# Fitting a nanobody to a greasy patch ringed with charge

Some binding sites ask for two kinds of chemistry at once. This one, on a YceI-like domain from Polyangiaceae, has an oily surface of leucine, isoleucine, proline and phenylalanine, with acidic and basic side chains close by. A binder has to cover the oily part without stranding polar groups there, and it has to meet the charges with suitable partners. The family is named for binding lipids and polyisoprenoids.

The binder is a nanobody, a single antibody domain that makes contact mainly through three loops, CDR1 to CDR3. Every structure and every change in binding described here was computed by a model judging predicted interfaces; nothing was measured in a laboratory.

Target sequence: MAELNLDPAASRLTLRTRAAGMLARLAHDLELEAKHLRGHARVEGDTWTAELQIPVESLSVAGTLRGERLDPSALSASDRGEIERRVRDEVLRGTQEVKIQASGRTRTRAEVRIVLQGAETRLSAALDTREGPGGALTVSGSCRLSLRDLKIAEIKGPLGAFKIRDDVEVRFDITLRPTST

Starting nanobody: QVQLVESGGGSVQAGGSLRLSCAASGYTSSIFLMGWFRQAPGKEREGVAALIVSTGETYYADSVKGRFTVSLDNAKNTVYLQMNSLKPEDTALYYCAALERRSRSLMSSGEIMYWGQGTQVTVSA

A model of the two together, with the target as the first chain:
């Protein structure tokens, strides 16, 4: 049994949101980034379990999207701050962290349980797992998350002139390092 | 203070046309967008058509594209909605709306939406 801790400085998680509706062209498609992730994994051969915590206060706007192109400078600091406040206070309704439980019988696929306040959802994600020096593991992949499955209220502008699409693209690149005793 | 007054509603048979008017008073250069919303009985209010005041760029709900045209007469501070090929599902209370951009609190929460009182459109089969 190997025990590993997530390295926050070498781990990244991003979310991409897209707008729809009559005024969608005026709304921003956004990339959000979560930093200061915490996590722990237990590995025995190919079988493993993991827990991940995403501090909601670490969610920040990385920039706007035009197609797949990120523009990190398109929004003012004031605009970014207001979007981040609304994500924390209105969308996530004051939740301090998102909790994720994952497990697998191989290193190439995760069964994932996401818990947000009183809601939970389950999904499967393909993993690209690589061994690094000193027993480190780098785990990357992507998945699509339904806001409805997490009981997140539909995010819309004035009277539905635009809304955020329900499917959110999640991308992750996680580094795990063996614990010292 | 922006005030919006709609007119031109009424009853029409399917396939017919109506033109709605919205006269604005207190209209200022800070108004960014003007448009039309509607609410059918038992449903939420939804966007129909809008335009950007400074550029004239227009936006339409998919359900009305090709049938409805929004326009603005700047000299009269009046926005119009030309509704052609009307269907029974277009029956609703139609509201004029204006969106003001505020400089001090303008972030995504600083915009102000003004509403008219609505004009009824009824389309019979």
């Amino acid at each position: 049994m190997a025990e590993l801790n997530l390295d926050p400085a070498a781990s990244r998680l991003t979310l991409r949101t897209r707008a729809a509706g009559m005024l969608a062209r005026l709304a921003h498609d956004l990339e959000l980034e979560a930093k200061h992730l915490r996590g722990h994994a237990r590995v025995e051969g190919d079988t493993w379990t993991a827990e991940l915590q995403i501090p909601v206060e670490s969610l920040s706007v990385a920039g706007t999207l035009r197609g797949e192109r990120l523009d990190p400078s398109a929004l003012s600091a004031s605009d970014r701050g207001e979007i981040e406040r609304r994500v924390r206070d209105e969308v996530l309704r004051g939740t301090q962290e998102v909790k994720i439980q994952a497990s697998g019988r191989t290193r190439t696929r995760a069964e994932v349980r996401i818990v947000l306040q009183g809601a939970e959802t389950r999904l499967s994600a393909a993993l690209d797992t690589r061994e690094g020096p000193g027993g480190a593991l780098t785990v990357s992949g992507s998945c699509r998350l339904s806001l409805r499955d997490l009981k997140i209220a539909e995010i819309k502008g004035p009277l539905g002139a635009f809304k955020i699409r329900d499917d959110v693209e999640v991308r992750f690149d996680i580094t795990l390092r063996p614990t010292s005793t | 203070q922006v005030q919006l007054v709609e007119s031109g509603g009424g009853s029409v048979q399917a396939g017919g046309s109506l033109r709605l008017s919205c006269a604005a008073s207190g209209y200022t250069s800070s108004i960014f967008l003007m448009g039309w919303f509607r609410q059918a009985p038992g449903k939420e209010r939804e966007g129909v058509a809008a335009l950007i005041v400074s550029t004239g760029e227009t936006y339409y709900a998919d359900s009305v594209k090709g049938r409805f045209t929004v326009s603005l007469d700047n000299a009269k501070n009046t926005v119009y909605l030309q509704m052609n090929s009307l269907k029974p599902e277009d029956t609703a209370l139609y509201y004029c709306a204006a969106l003001e951009r505020r400089s001090r609190s303008l972030m995504s929460s600083g915009e102000i939406m003004y509403w008219g009182q609505g004009t009824q459109v009824t389309v019979s089969a």

Residues are numbered sequentially along each chain as shown, not by an antibody scheme.

In the starting model, the binder's L33 (CDR1) and Y59 (CDR2) covered the target's L23, with Y59 also reaching R25 and L26. E57 (CDR2) formed a salt bridge with R25. M107 (CDR3) lay against I83, M113 (CDR3) against P158, and the framework residues F37 and W115 against L159. Each round below tested one or two substitutions on the working design, meaning the best design so far.

## Round 1: M107L

M107 sits in CDR3, where its side chain rested on the target's I83. The substitution M107L exchanged one oily side chain for another. The variant scored level with the working design, which stayed as it was. L107 kept I83 and also touched R86, with a backbone hydrogen bond to R86. The likely reason for the small effect is that both side chains are nonpolar and similar in size.

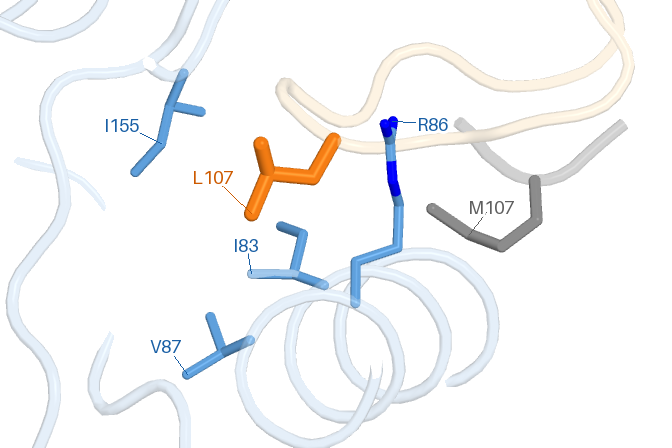
Close-up of M107L, with the old side chain in gray, the new one in orange, and the target's I83, R86, V87 and I155 in blue. These views use one predicted model apiece and draw its polar contacts as dashes; the text counts only contacts that most of the models share.

## Round 2: T58A

T58, in CDR2, only grazed the target's R25. T58A removed its hydroxyl group. The predicted effect was neutral, and T58 was retained. A58 made no lasting contact with the target, which fits a position that had contributed little to begin with.

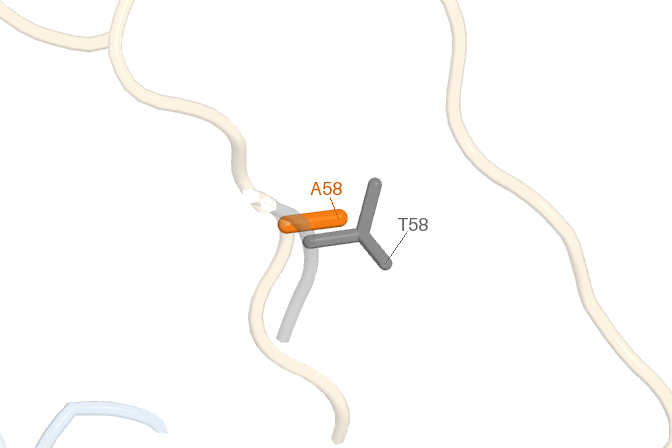
Close-up of T58A, with no target residue close enough to be drawn.

## Round 3: T58D + S109T

This round put an acid at position 58, near R25, and added a methyl group at position 109 in CDR3, where S109 lightly touched the target's E82. The pair was predicted neither to strengthen nor to weaken binding, so neither substitution was kept. D58 still only brushed R25, and T109 brushed E90 instead of E82. An opposite charge probably gains little when the contact is this slight.

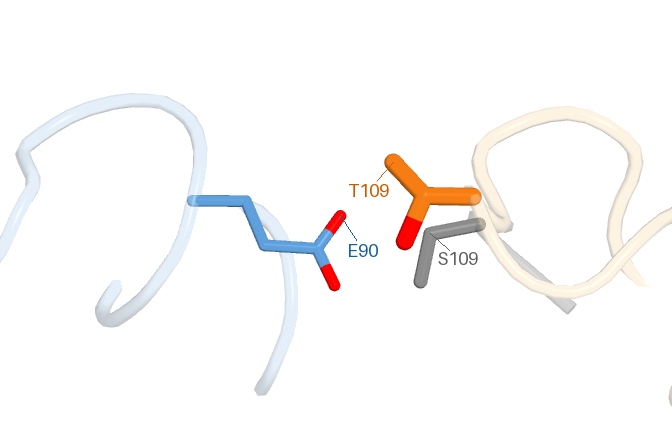
Close-up of S109T, with the old binder laid onto the new pose and the target's E90 drawn.

## Round 4: S109A

Here S109, the CDR3 serine beside E82, was tested alone, with alanine in place of its hydroxyl-bearing side chain. Again the score barely moved, and the working design stood. A109 made only light contacts with E82, R85 and R86. The original contact was probably too weak for its loss to register.

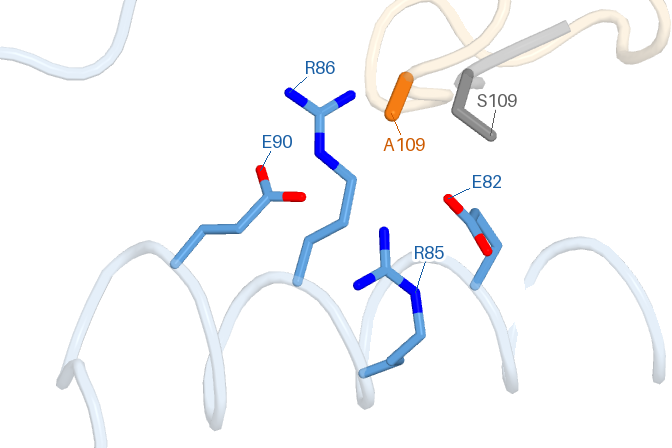
Close-up of S109A, with the target's E82, R85, R86 and E90 drawn.

## Round 5: Y59W

Y59, in CDR2, lay across the target's L23, R25 and L26. Y59W kept an aromatic ring there but made it larger. The variant scored below the working design and was set aside. The model found no reliable placement for this complex, so the new contacts cannot be read. Tryptophan's extra bulk may be the difficulty, but that remains a guess.

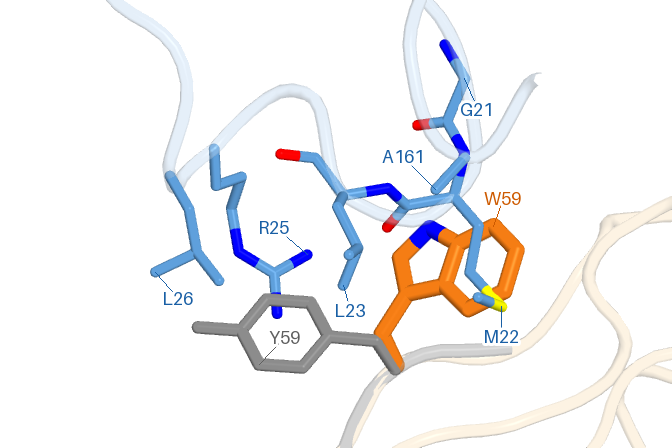
Close-up of Y59W, with the variant laid onto the earlier design's pose and the target's G21, M22, L23, R25, L26 and A161 drawn.

## Round 6: E111H

E111, in CDR3, had no lasting contact with the target. E111H replaced its acid with an aromatic ring. The substitution was predicted to strengthen binding, and H111 was carried forward. The new side chain lay against the target's P158, while F32 in CDR1 gained contact with L26. A ring is likely to suit a proline surface better than a charged carboxylate does.

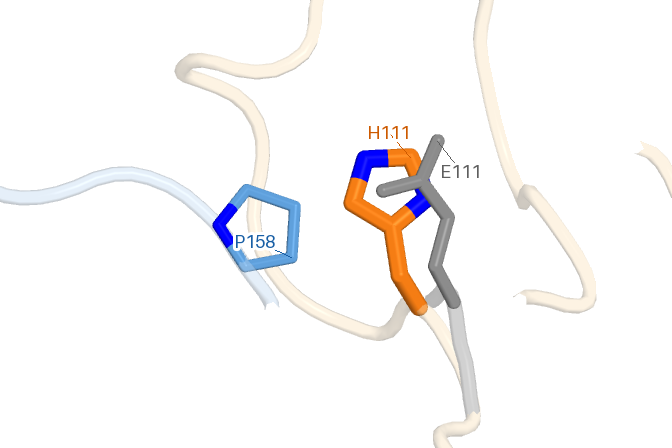
Close-up of E111H, with the target's P158 drawn.

## Round 7: S108T

S108, also in CDR3, sat against the target's E82. S108T kept the hydroxyl and added a methyl group. This variant scored above the working design, so T108 joined H111. T108 touched both D79 and E82. Nearby, S105 gained a hydrogen bond to H28 and a backbone hydrogen bond to D79. Threonine's slightly larger side chain probably fills the space better while remaining polar.

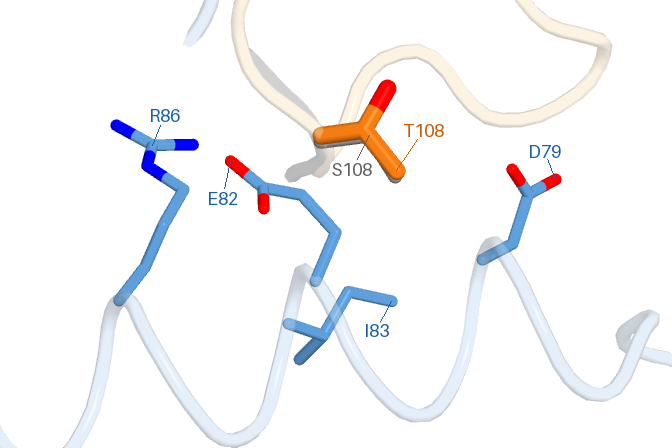
Close-up of S108T, with the target's D79, E82, I83 and R86 drawn.

## Round 8: S105M + T108K

In the working design, S105 hydrogen-bonded to H28, and both its backbone and its side chain engaged D79, while T108 touched D79 and E82. This round put a long oily side chain at 105 and a basic one at 108. Together they were predicted to destabilize the complex strongly, and both were dropped. M105 lay against D79 and I83, and K108 kept only E82. M107 moved from H28 and I83 to K156, and A97 lost L159. Methionine cannot replace serine's side-chain hydrogen bond, though the pair leaves the blame undivided.

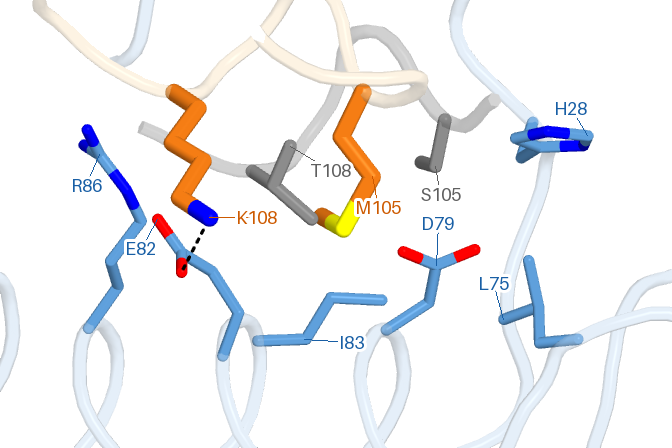
Close-up of S105M and T108K, with the target's H28, L75, D79, E82, I83 and R86 drawn.

## Round 9: S103A + S105K

S103, in CDR3, grazed D79, while S105 held its bonds to H28 and D79. The substitutions removed the hydroxyl at 103 and placed a positive charge at 105. The variant fell far below the working design, which continued unchanged. Neither new residue kept a lasting contact, and F37, A97 and L106 lost theirs with L159 or P158. Lysine's charge might have been expected to suit D79, but its much greater size may have disturbed the loop.

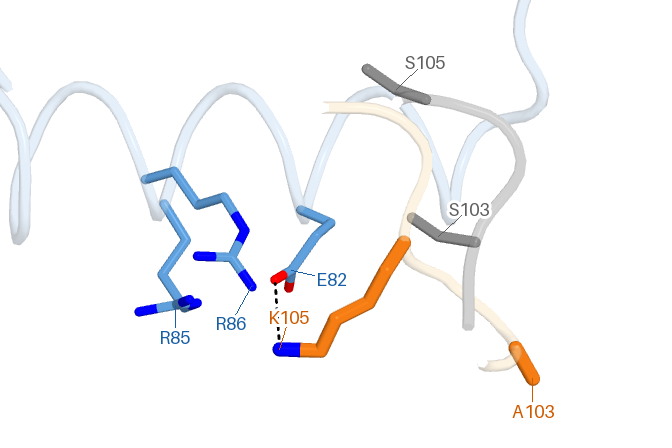
Close-up of S103A and S105K, with the old binder laid onto the new pose and the target's E82, R85 and R86 drawn.

## Round 10: A97W + S105V

A97, at the start of CDR3, lay against L159. This round placed a large aromatic there and a branched, oily side chain at S105. The predicted effect was strongly negative, and the working design was kept. W97 merely skimmed L23 and P158. V105 touched D79 and I83 without the hydrogen bonds, L33 shifted from L23 to L26, and L106 lost P158. Tryptophan is probably too big for alanine's place, but valine's share cannot be separated.

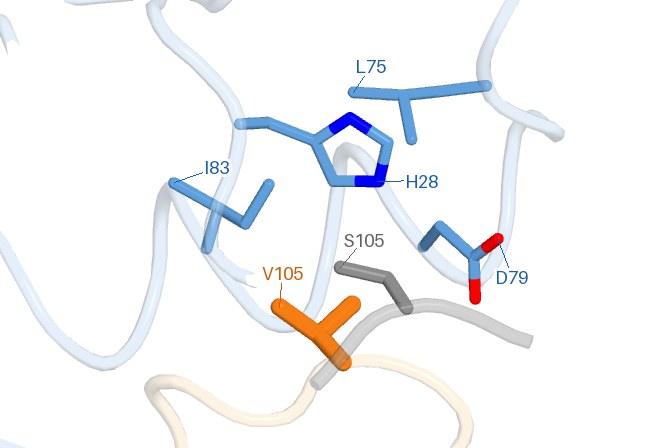
Close-up of S105V, with the target's H28, L75, D79 and I83 drawn.

## Round 11: I52V

I52, in CDR2, rested on the target's L26. I52V shortened it by one carbon. The score was essentially unchanged, so I52 remained. V52 still lay against L26, as expected from two such similar nonpolar side chains.

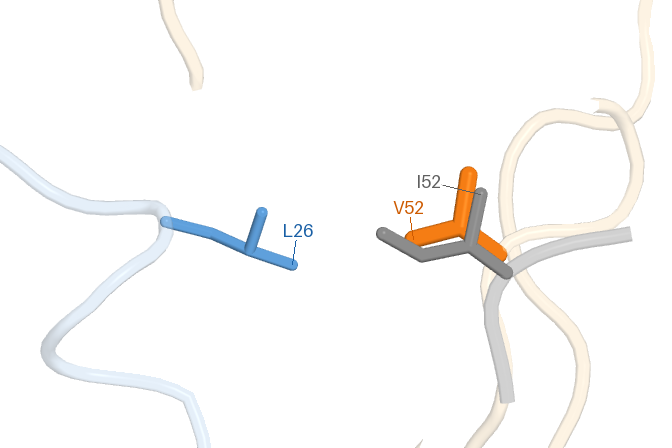
Close-up of I52V, with the target's L26 drawn.

## Round 12: M107D

By this stage M107 reached A27, H28, L30, I83 and F162, with a backbone hydrogen bond to R86. M107D put a negative charge in that largely oily setting. It was predicted to weaken binding severely and went no further. D107 hydrogen-bonded to H28 and to its backbone, and kept the R86 bond, but lost L30, I83 and F162. New hydrogen bonds probably could not repay the cost of placing a charge among nonpolar groups.

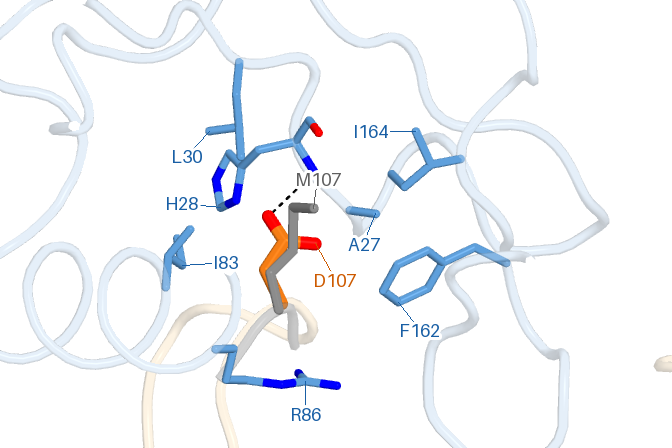
Close-up of M107D, with the target's A27, H28, L30, I83, R86, F162 and I164 drawn.

## Round 13: S30G + Y59F

S30, in CDR1, made no lasting contact; Y59 still covered L23, R25 and L26. S30G removed a side chain, and Y59F removed only the ring's hydroxyl. The pair was predicted to stabilize the complex, and both substitutions entered the working design. F59 kept all three contacts and G30 made none. S103 gained a hydrogen bond to D79, while I52 lost most of its contact with L26. The tyrosine hydroxyl was evidently not needed for those contacts, but the gain belongs to the pair.

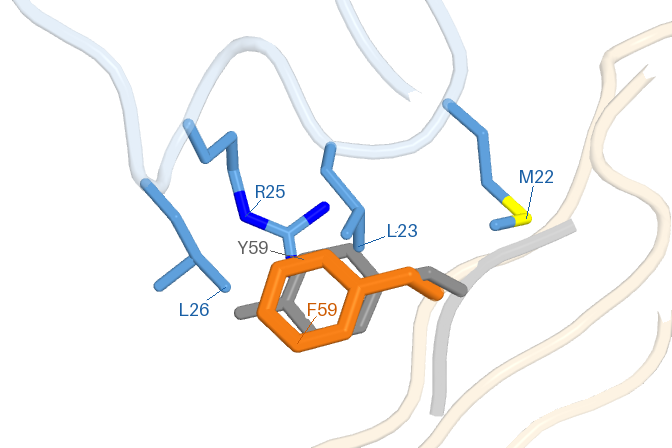
Close-up of Y59F, with the target's M22, L23, R25 and L26 drawn.

## Round 14: I52V

The same CDR2 substitution was now tested beside F59, with I52 only just reaching L26. Once more the variant scored about even, and I52 stayed. V52 lay more firmly against L26, and M107 gained A27 but lost L30, while F37 lost M22. These small exchanges may simply have offset one another.

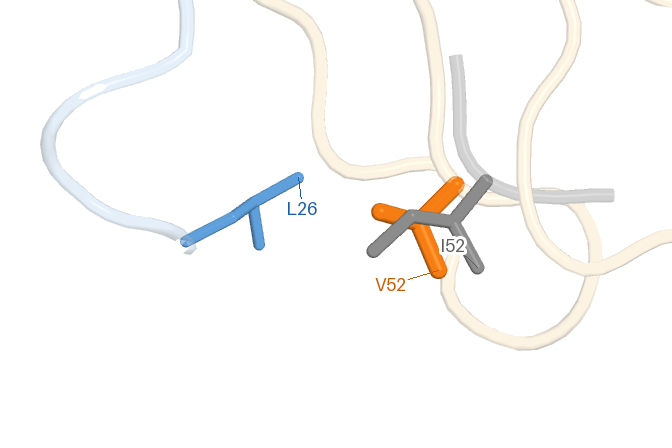
Close-up of I52V in the updated working design, with the target's L26 drawn.

## Round 15: S103I

S103 now hydrogen-bonded to D79. S103I replaced its hydroxyl with a larger, wholly nonpolar side chain. The variant scored far below the working design and was discarded. I103 only grazed D79, M107 lost L30, and T108 lost a backbone hydrogen bond to R86. Isoleucine cannot make the side-chain hydrogen bond that an acidic neighbor favors.

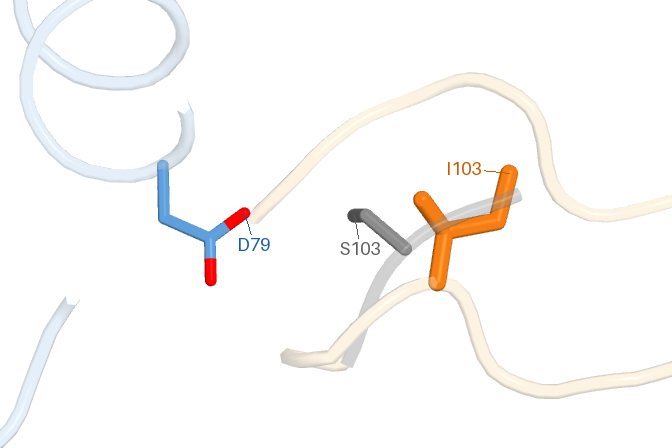
Close-up of S103I, with the target's D79 drawn.

## Round 16: L33V + S105D

L33, in CDR1, covered L23, and S105 still bonded to H28 and D79. The substitutions trimmed the first side chain and made the second acidic. Together they were predicted to destabilize the complex greatly, so neither was adopted. V33 only skimmed L26. D105 touched H28 but lost its hydrogen bonds and its contact with D79. Repulsion between two acids is a plausible cause, though L33V may have contributed.

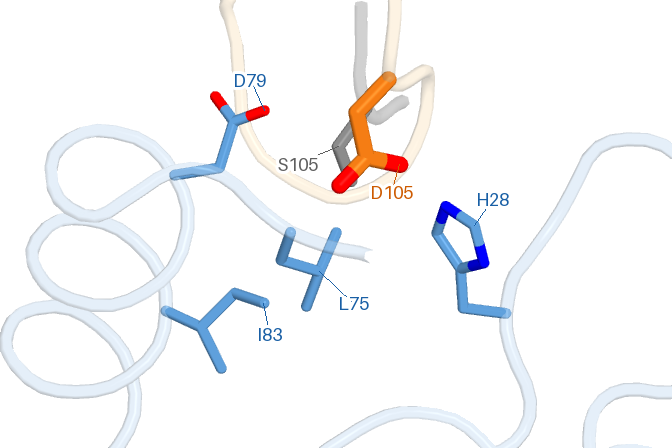
Close-up of S105D, with the target's H28, L75, D79 and I83 drawn.

## The final design

The best design was the one from Round 13. It carries S30G, Y59F, S108T and E111H, and it scored far above the starting nanobody. Its interface was predicted with moderate confidence.

Final nanobody: QVQLVESGGGSVQAGGSLRLSCAASGYTSGIFLMGWFRQAPGKEREGVAALIVSTGETFYADSVKGRFTVSLDNAKNTVYLQMNSLKPEDTALYYCAALERRSRSLMTSGHIMYWGQGTQVTVSA

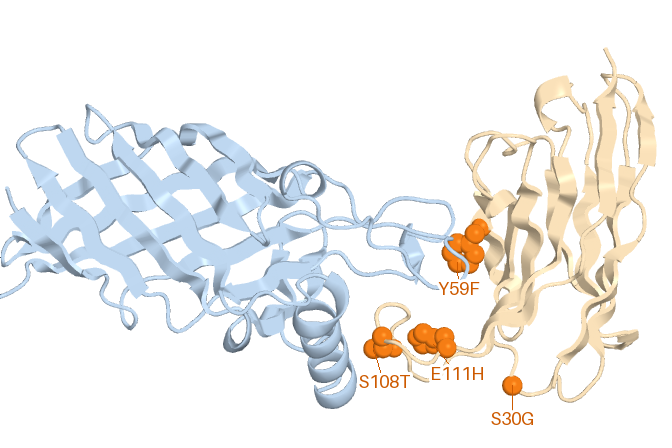
The whole final complex, with the target in pale blue, the binder in pale orange, and the side chains that differ from the start as orange spheres.

## What this target wants from a binder

The predictions favor an oily core with polar CDR3 contacts beside it. At position 107, a medium-sized nonpolar side chain suits H28, L30, I83 and F162: leucine matched methionine, while aspartate was far worse. Position 59 favors an aromatic ring over L23, R25 and L26. Phenylalanine was part of an improving pair, and the larger tryptophan scored worse. Position 52 accepts isoleucine or valine, and H111 offers P158 a ring where glutamate had made no contact.

Beside the target's D79 and E82, small hydroxyl side chains look best. T108 improved on serine by itself. S103 did not tolerate isoleucine, and S105 was part of every losing pair that replaced it with methionine, lysine, valine or aspartate. Because those changes always came with a partner, the case for S105 is consistent rather than proven. The same caution applies to keeping A97 small and L33 full-sized.

Positions 58 and 109 seem forgiving, so they are less promising places to look for gains. E57, which pairs with R25, was never varied, but its opposite charge makes sense there. Above all, the predictions advise against putting a charge into the oily core or giving up the serine hydrogen bonds near D79 for extra bulk.